Target, urease subunit gamma from Pseudomonadota: MDLRPFPFPLRQRGELLVDPRVEPRARLARGVKLNHPEAIALITDYVVEGARDGRSVADLMQAGAHVITKDQCMDGIPEMIHDVQVEATFPDGTKLVTVHHPIR

Starting binder, a 126-residue nanobody: QVQLVESGGGPVEAGGSLRLSCAASGRTSRIYSMAWFRQAPGKEREFLSVLGLLSGRTSIADSVKGRFTMSRDPAKITVYLQMNGLKPEDTAVYYCAASNNPGPSPTRTPDEYYDWGQGTQVTVSS

Folding the sequences together gives this model.
């Protein structure tokens, strides 16, 4: 729960209450391979949080391909995911970030 | 705000071993990689090793490959540097650093790291 008012949207503080991104991280910690939606969620979360931090589109495109590895995904998942496209909110506006070949 | 605390430094004889620890606390959800650097007197900070916290992949500088090994505690945001076969030229302040880049490359420069510990002194005597 967001405990203070301020000029920024309250959802910045409360966005992590129950988040499917938490479950994929827990699966990785146990050594359990990710399925398709889990892999997308982790990469998407990385890009969204990086955009909020003001990282550049170019940086996020490159770094997003190193968040998770082929060995962490169920067979076939890396080949099924050619791109992850995220419309993300940056401090200076909304921009499209595309992570090409995101699971290597 | 992230706090990084190194420990495990101190004096050691040449040929000996040390294990450094770095514990992260605070808003650690934005940490995707952690690295070790060192700085000897009069020199620039030297990259030693980096670990991607999600991927588990590590990279280590050629100068210490075979002697130093980086690892993590899977239960906490804590990384370790196991240093074996220590030499007098390893004498330096050792720093832990954290980044929102998932590593391990291109995260070898200090400019890629936004959170730094205070450092721990390692002194290797002959």
């Amino acid at each position: 729960m967001d405990l203070r008012p301020f000029p920024f949207p309250l959802r910045q503080r409360g966005e992590l209450l129950v988040d499917p991104r938490v479950e994929p991280r827990a699966r990785l910690a146990r050594g359990v391979k990710l399925n398709h939606p889990e892999a997308i969620a982790l990469i998407t979360d990385y890009v969204v949080e990086g955009a909020r931090d003001g990282r550049s589109v170019a940086d996020l495109m490159q770094a997003g391909a190193h968040v998770i590895t082929k060995d962490q995904c169920m067979d076939g998942i890396p080949e099924m995911i050619h791109d992850v496209q995220v419309e993300a909110t940056f401090p200076d506006g909304t921009k499209l970030v595309t992570v090409h070949h995101p699971i290597r | 705000q992230v706090q990084l605390v190194e420990s495990g430094g101190g004096p050691v004889e040449a040929g000996g071993s040390l294990r450094l620890s770095c514990a992260a606390s605070g808003r650690t959800s934005r940490i995707y990689s952690m690295a070790w650097f060192r700085q000897a007197p009069g020199k620039e900070r030297e990259f030693l090793s980096v670990l991607g916290l999600l991927s588990g992949r590590t990279s280590i500088a050629d100068s210490v490959k075979g002697r130093f090994t980086m690892s993590r505690d899977p239960a906490k945001i804590t990384v370790y540097l196991q240093m074996n076969g220590l030499k007098p030229e390893d004498t330096a302040v050792y720093y832990c650093a954290a980044s929102n880049n998932p590593g391990p490359s291109p995260t070898r420069t200090p400019d890629e790291y936004y959170d730094w510990g205070q450092g721990t002194q390692v002194t290797v005597s002959s």

Residues are numbered sequentially along each chain, not by an antibody scheme. The site on the target combines helical residues, including Arg25, Tyr46, Asp53, Gln62, Ala63, His66 and Gln72, with the loop residues Arg55, Val67, Thr69 and Arg104. Every structure here is a model, and each verdict on whether a mutation strengthens, weakens or maintains binding comes from computation, not measurement.

All three of the nanobody's binding loops reach this site. In CDR1, Arg30 forms a salt bridge with target Asp53, while Tyr32 hydrogen-bonds to target Arg25 and rests against target Tyr46. In CDR2, Leu54 lies against target Arg25 and makes a backbone hydrogen bond to target Gln72, and Arg57 leans on target Thr69 and hydrogen-bonds to the backbone of target Arg104. In CDR3, Asn100 has backbone hydrogen bonds to target Tyr46 and Arg55 and also packs against the latter, while Pro102 nestles among target Tyr46, Ala63, His66 and Val67. Each variant is built on the running best and compared with it, beginning with this design.

L54R is predicted to diminish binding sharply. The binder's leucine lay along target Arg25, and with arginine in its place the model finds no reliable binding arrangement. An arginine's hydrocarbon stem makes a good partner for a nonpolar side chain, but a second positive charge beside it is probably repelled.

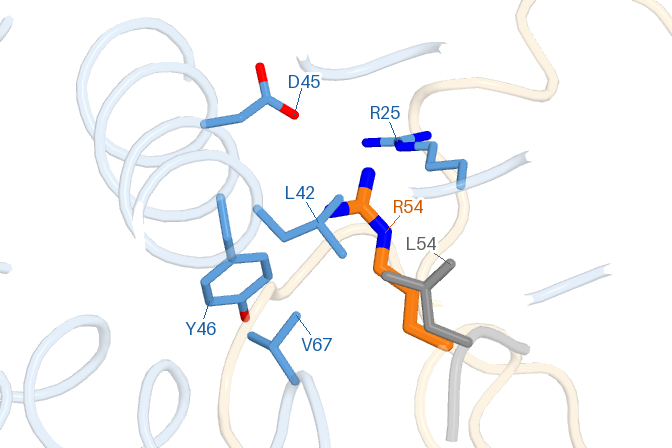
L54R laid onto the earlier pose near target Arg25, Tyr46 and Val67, with the old side chain gray, the new one orange and target residues blue. Here and below, any dashes link polar atoms that lie close in one sampled model; some don't hold up in repeat predictions, and the text doesn't count them.

R30A+S55T+N100Y+S105H is computed to be strongly unfavorable. No dependable complex emerges, so only the old contacts can guide us. Alanine cannot keep binder Arg30's salt bridge to target Asp53, and tyrosine adds a bulky ring where binder Asn100 fitted against target Arg55. Binder Ser55 only grazed the target and Ser105 had no lasting contact, but none of the four mutations can be blamed individually.

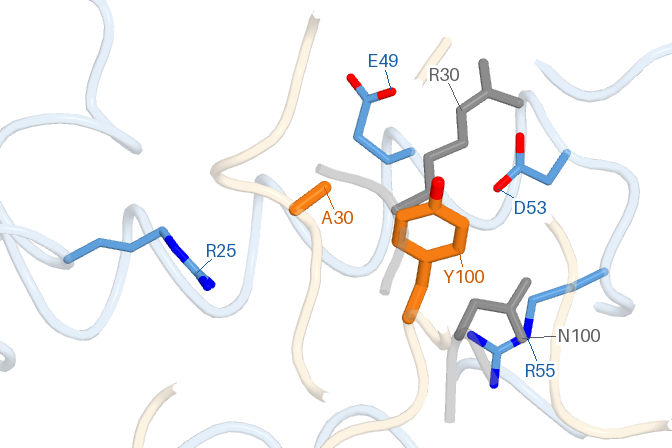
N100Y and R30A, with target Arg25, Glu49, Asp53 and Arg55.

With Y32H+S55Y+N100A+S105D, predicted binding again falls steeply, and the binder has no well-defined placement. Histidine has a shorter reach than binder Tyr32, which spanned target Arg25 and Tyr46, and alanine offers target Arg55 less surface than binder Asn100 did. The other two mutations add bulk and charge at small serines. Any of these could contribute.

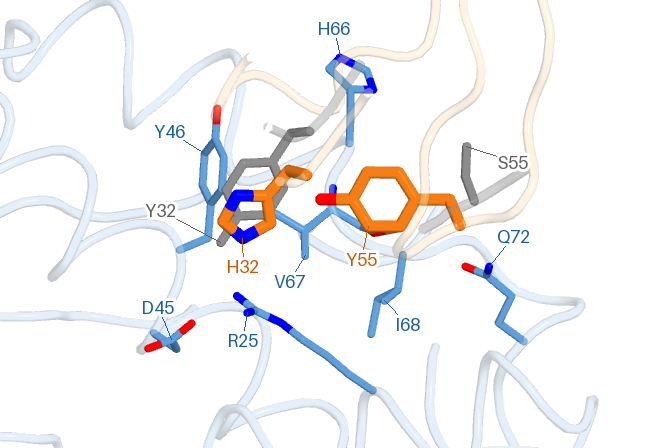
S55Y and Y32H, with target Arg25, Tyr46, His66, Val67 and Gln72.

L54I+N100D+G103I is predicted to boost binding. Binder Ile54 keeps the leucine's contacts with target Arg25 and Gln72 and adds packing against Val67. Binder Asp100, nearly the same shape as asparagine, preserves the backbone hydrogen bonds and gains a salt bridge with target Arg55, although it also sits near the like charge of target Asp53. Binder Ile103 covers target Gln62, Ala63 and His66, where glycine only brushed His66. Each mutation adds a contact, so the credit cannot be apportioned. All three are carried forward in the new running best.

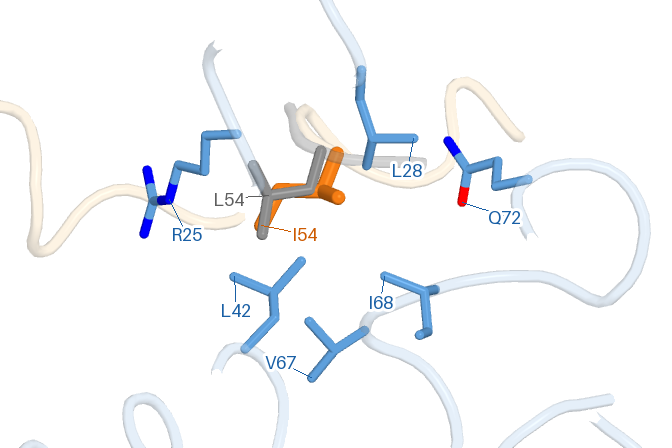
L54I, with target Arg25, Leu28, Leu42, Val67 and Gln72.

For S29R+S55E+R57Y, the computed effect is very unfavorable, leaving no trustworthy model of the complex. Binder Ser29 made a backbone hydrogen bond to target Arg25, so an arginine here may bring like charges together. Glutamate puts a longer, charged side chain at binder position 55, and tyrosine is unlikely to reproduce binder Arg57's hydrogen bond to the backbone of target Arg104.

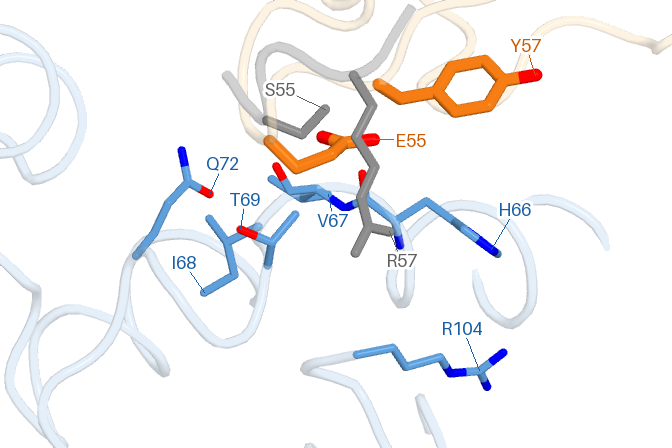
S55E and R57Y laid onto the earlier pose, with target His66, Val67, Thr69, Gln72 and Arg104.

P102H alone is predicted to diminish binding greatly. Binder Pro102 fitted among target Tyr46, Ala63, His66 and Val67, whereas the histidine variant cannot be placed with any certainty. Proline is compact and nonpolar, and it restricts the backbone. A larger, polar ring probably suits this hollow poorly and may also loosen CDR3.

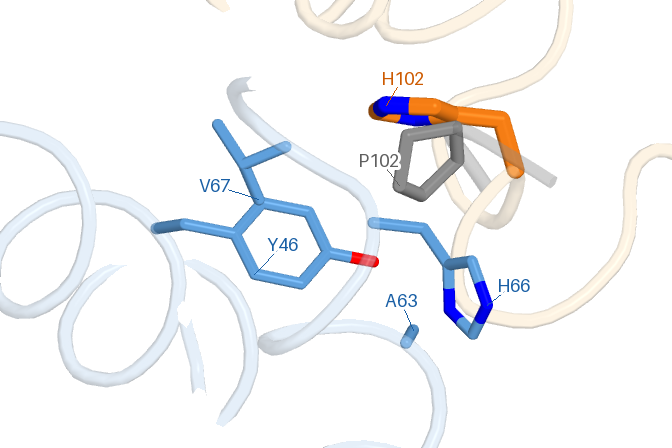
P102H laid onto the earlier pose, among target Tyr46, Ala63, His66 and Val67.

R30H+S55N+R57T is computed to be unfavorable. Binder His30 merely skims target Glu49 and Asp53, so the salt bridge is gone, and binder Thr57 loses the arginine's hold on target Thr69 and Arg104. Binder Asn55 gains a hydrogen bond to the backbone of target His66, but binder Ile103 no longer packs on target Gln62 and Ala63. The new bond apparently cannot make up for these losses.

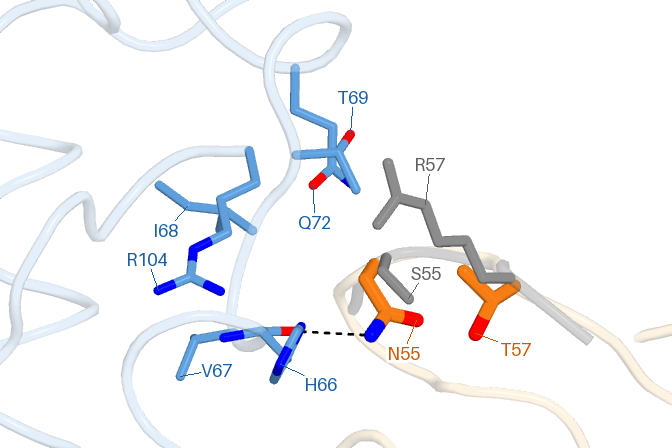
S55N and R57T, with target His66, Thr69, Gln72 and Arg104.

S29T+I31R+I54G brings a large drop in predicted binding, with no credible docked structure. Glycine removes the side chain with which binder Ile54 touched target Arg25 and Val67. Binder Ile31 lay at the edge of that same Arg25, so arginine there risks repulsion. S29T looks mild, since that contact used the backbone, but its effect is not isolated.

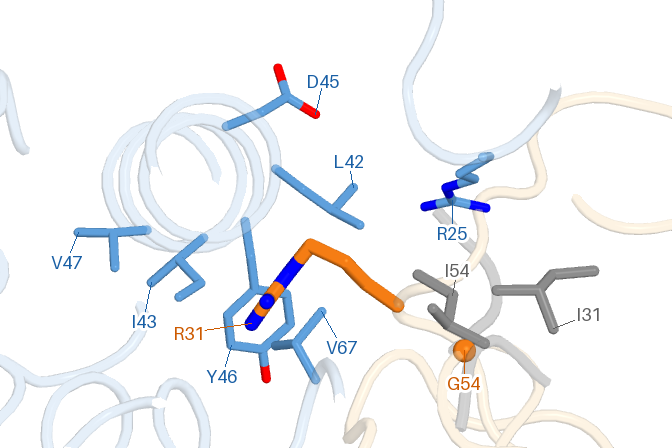
I54G and I31R laid onto the earlier pose, with target Arg25, Leu42, Asp45, Tyr46 and Val67.

Y32K+D100F+I103L is also computed to be highly unfavorable, and the binder's position becomes uncertain. Lysine replaces the ring of binder Tyr32 with a positive charge near target Arg25. Phenylalanine cannot form binder Asp100's salt bridge with target Arg55. Beside two such drastic mutations, we learn little about leucine at binder position 103.

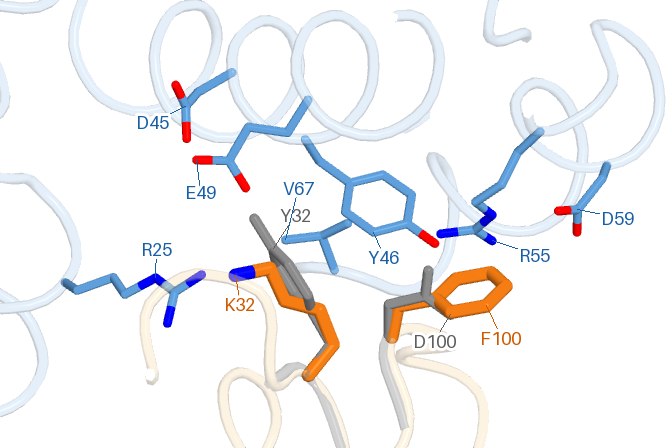
D100F and Y32K laid onto the earlier pose, with target Arg25, Tyr46, Glu49 and Arg55.

G52A is predicted to boost binding. Neither glycine nor alanine at this CDR2 position makes sustained contact with the target. The gains appear in CDR1, where Arg30 adds a salt bridge to target Glu49 and Ile31 a backbone hydrogen bond to target Arg25. The extra methyl group may steady the loops from within, though the contacts do not establish this. Ala52 joins the running best.

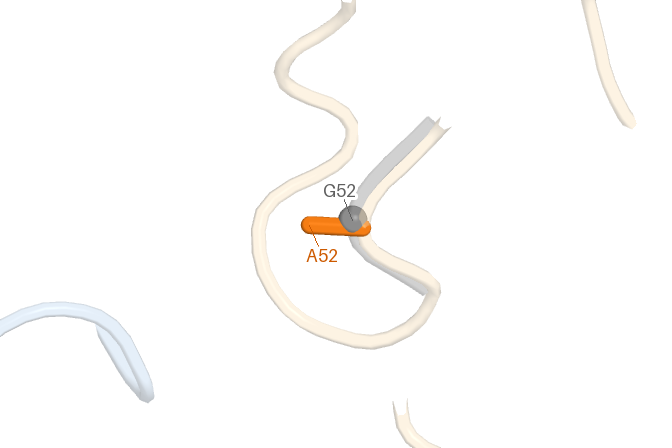
G52A, with no target residue close enough to be drawn.

D111E leaves predicted binding essentially unchanged. This CDR3 residue keeps its negative charge and stays clear of the target in both forms. The salt bridge between binder Arg30 and target Glu49 disappears, which suggests that it contributes little. The running best stays as it is.

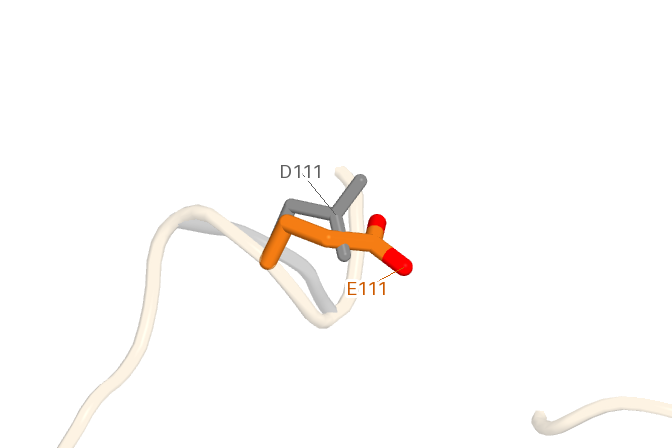
D111E, with no target residue near enough to appear.

P106K+T107L+D111E+Y114K is computed to be favorable. Binder Lys106 packs against target Gln62, which the proline did not steadily reach, while the other three positions remain off the interface. Binder Arg30 again lets go of target Glu49. The lysine's long side chain offers the visible explanation, and D111E was neutral alone, but indirect effects on the shape of CDR3 cannot be excluded. The running best takes on all four mutations.

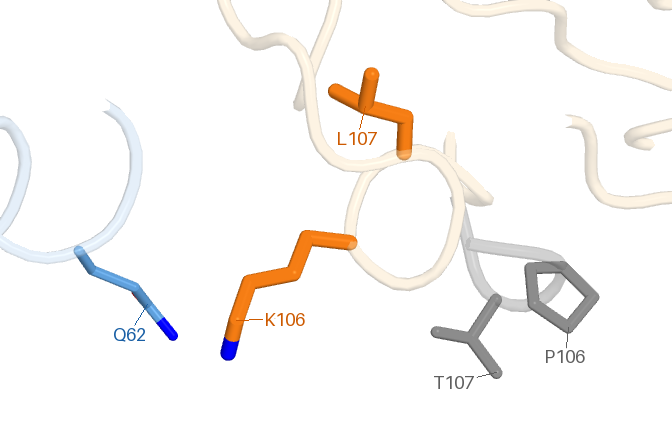
P106K and T107L, with target Gln62 and the old binder laid onto the new pose.

S55Y on its own is predicted to diminish binding severely. Binder Ser55 lightly touched target Val67, Thr69 and Gln72, and the tyrosine instead packs against target His66. Meanwhile binder Arg30 loses its salt bridge to target Asp53, binder Tyr32 its packing on target Arg25, and binder Arg57 its packing on target Thr69. The large ring seems to shift the binder out of register, showing that a lightly contacting residue need not have room to grow.

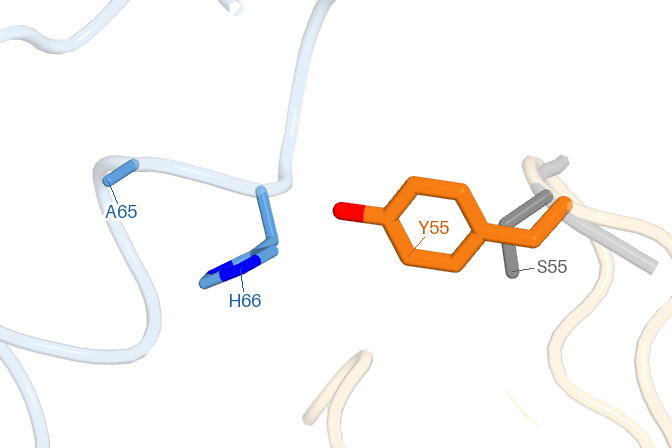
S55Y, with target Ala65 and His66 and the old binder laid onto the new pose.

The computed effect of I54L+R57K+D100N+K106I is unfavorable. Binder Leu54 retains the backbone hydrogen bond to target Gln72 but loses the packing on Arg25 and Val67. Binder Lys57 only brushes target Thr69 and no longer bonds to Arg104. Binder Asn100 gives up the salt bridge with target Arg55, and binder Ile106 loses touch with target Gln62. Even substitutions that look conservative can each shed a contact.

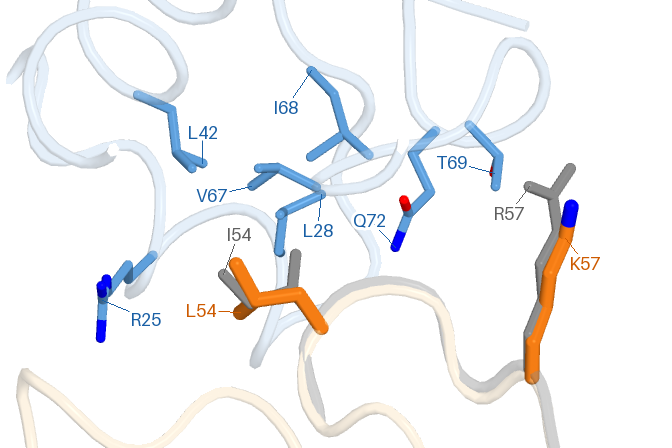
I54L and R57K, with target Arg25, Val67, Thr69 and Gln72.

Predicted binding is greatly diminished by S29Q+I54W+D100M+K106N, which yields no convincing complex. Tryptophan may be too big for the space binder Ile54 filled between target Arg25 and Val67, and methionine lacks the charge that paired binder Asp100 with target Arg55. The contributions of binder Gln29 and the shorter Asn106 are unknown.

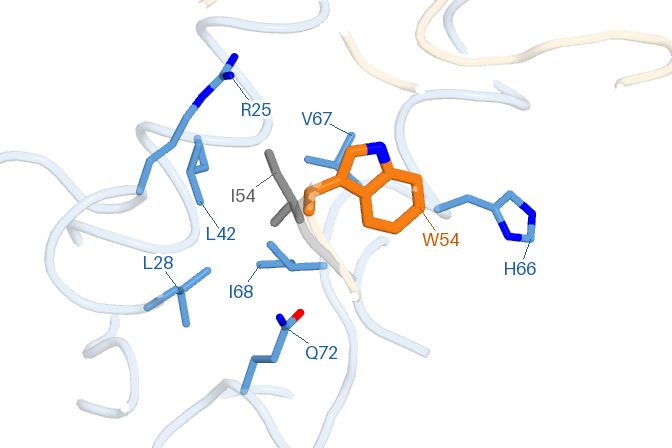
I54W laid onto the earlier pose, with target Arg25, Leu28, Leu42, His66, Val67 and Gln72.

S29Y+Y32F+I54L+N101R is predicted to diminish binding. Binder Tyr29 keeps the backbone hydrogen bond to target Arg25. Binder Phe32 still rests on target Tyr46 but, lacking the hydroxyl, loses the hydrogen bond to Arg25, along with its packing there. Binder Leu54 contacts target Leu28 in place of Val67.

At binder position 101, where asparagine made only glancing contacts, arginine gains a salt bridge with target Asp59 and a hydrogen bond to Gln62, but approaches the positive Arg55. Elsewhere, binder Arg30 packs against target Asp53, and binder Arg57 loses its bond to target Arg104. The added contacts seem to be outweighed by the losses and the repulsion.

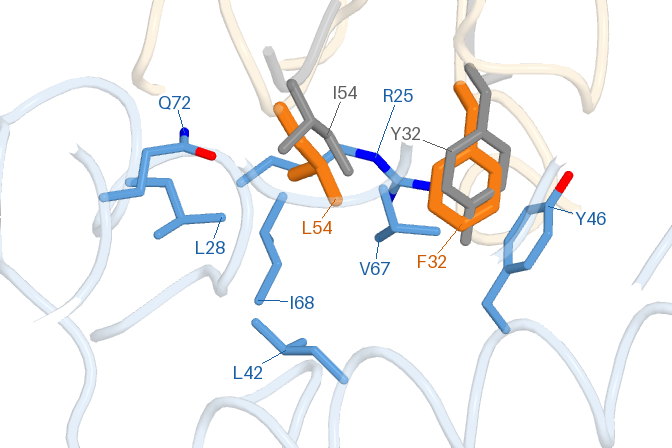
I54L and Y32F, with target Arg25, Leu28, Tyr46, Val67 and Gln72.

Y32R is computed to be strongly unfavorable. Binder Arg32 still lies against target Tyr46, but the tyrosine's hydrogen bond and packing with target Arg25 give way to two neighboring positive charges. Binder Pro102 also loses contact with target Val67. Together with the histidine, lysine and phenylalanine variants, this suggests that the position benefits from both tyrosine's ring and its hydroxyl.

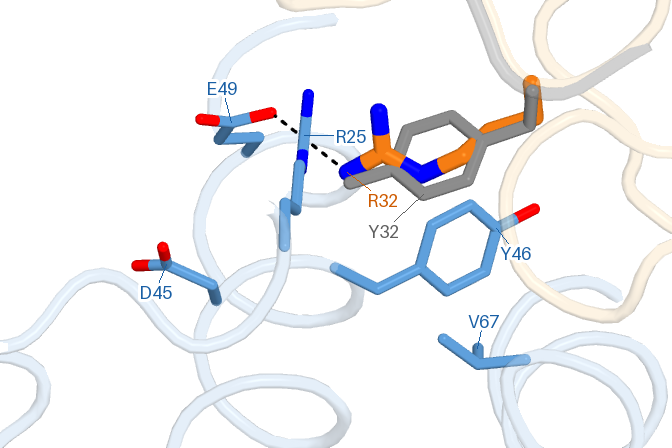
Y32R, with target Arg25, Asp45, Tyr46, Glu49 and Val67.

R30Q+I31Y+I54A+I103D is predicted to diminish binding heavily, and the model settles on no clear arrangement. Glutamine cannot replace binder Arg30's salt bridge with target Asp53, and tyrosine adds bulk at binder position 31, beside target Arg25. Alanine shrinks binder Ile54, while aspartate puts a charge where binder Ile103 covered target Gln62, Ala63 and His66. Several supports are probably removed at once.

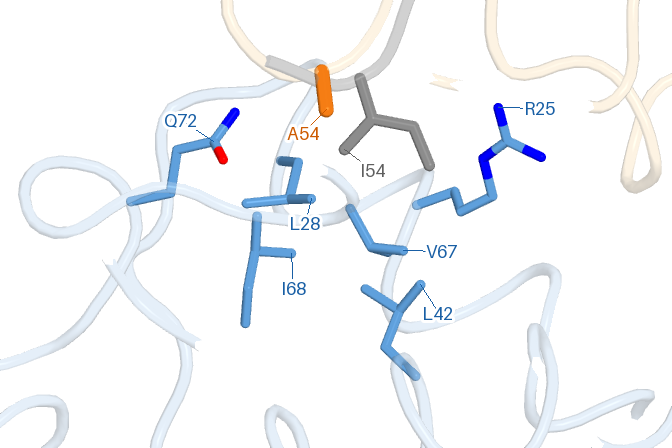
I54A, with target Arg25, Leu28, Leu42, Val67 and Gln72.

The best design overall carries G52A+L54I+N100D+G103I+P106K+T107L+D111E+Y114K. It is predicted to bind far better than the starting nanobody, and its interface is modelled with confidence.

Its sequence: QVQLVESGGGPVEAGGSLRLSCAASGRTSRIYSMAWFRQAPGKEREFLSVLALISGRTSIADSVKGRFTMSRDPAKITVYLQMNGLKPEDTAVYYCAASDNPIPSKLRTPEEYKDWGQGTQVTVSS

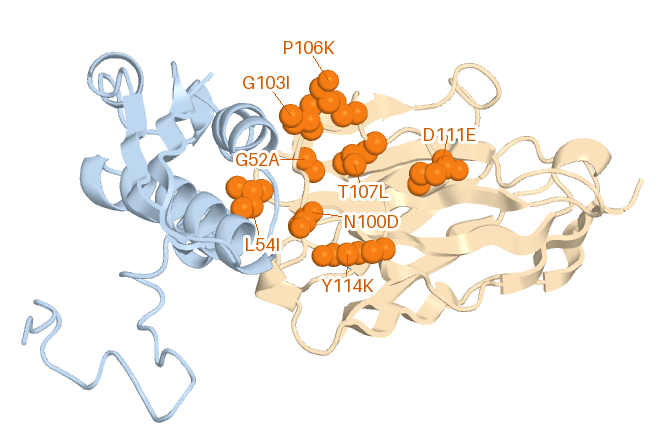
The whole final complex, with the target pale blue, the binder pale orange and side chains that differ from the start as orange spheres.

For this target, the predictions favor a binder that surrounds target Arg25 with uncharged groups: tyrosine at position 32, which also reaches target Tyr46, and a medium-sized aliphatic side chain at 54, with isoleucine also reaching target Val67. They favor proline at binder position 102, in the hollow formed by target Tyr46, Ala63, His66 and Val67. Binder arginines at 30 and 57 hold target Asp53 and the backbone of target Arg104. Aspartate at binder position 100 facing target Arg55, isoleucine at 103 over target Gln62, Ala63 and His66, and lysine at 106 against Gln62 are favored too, though each arrived with other mutations. Alanine at binder position 52 appears to help indirectly.

The predictions disfavor positive charge at binder positions 32 and 54, next to target Arg25, and a bulky ring at 55 or 102. On evidence from combined mutations only, they also argue against a very small or very large residue at 54, a departure from the asparagine or aspartate shape at 100, and replacing either of the two binder arginines.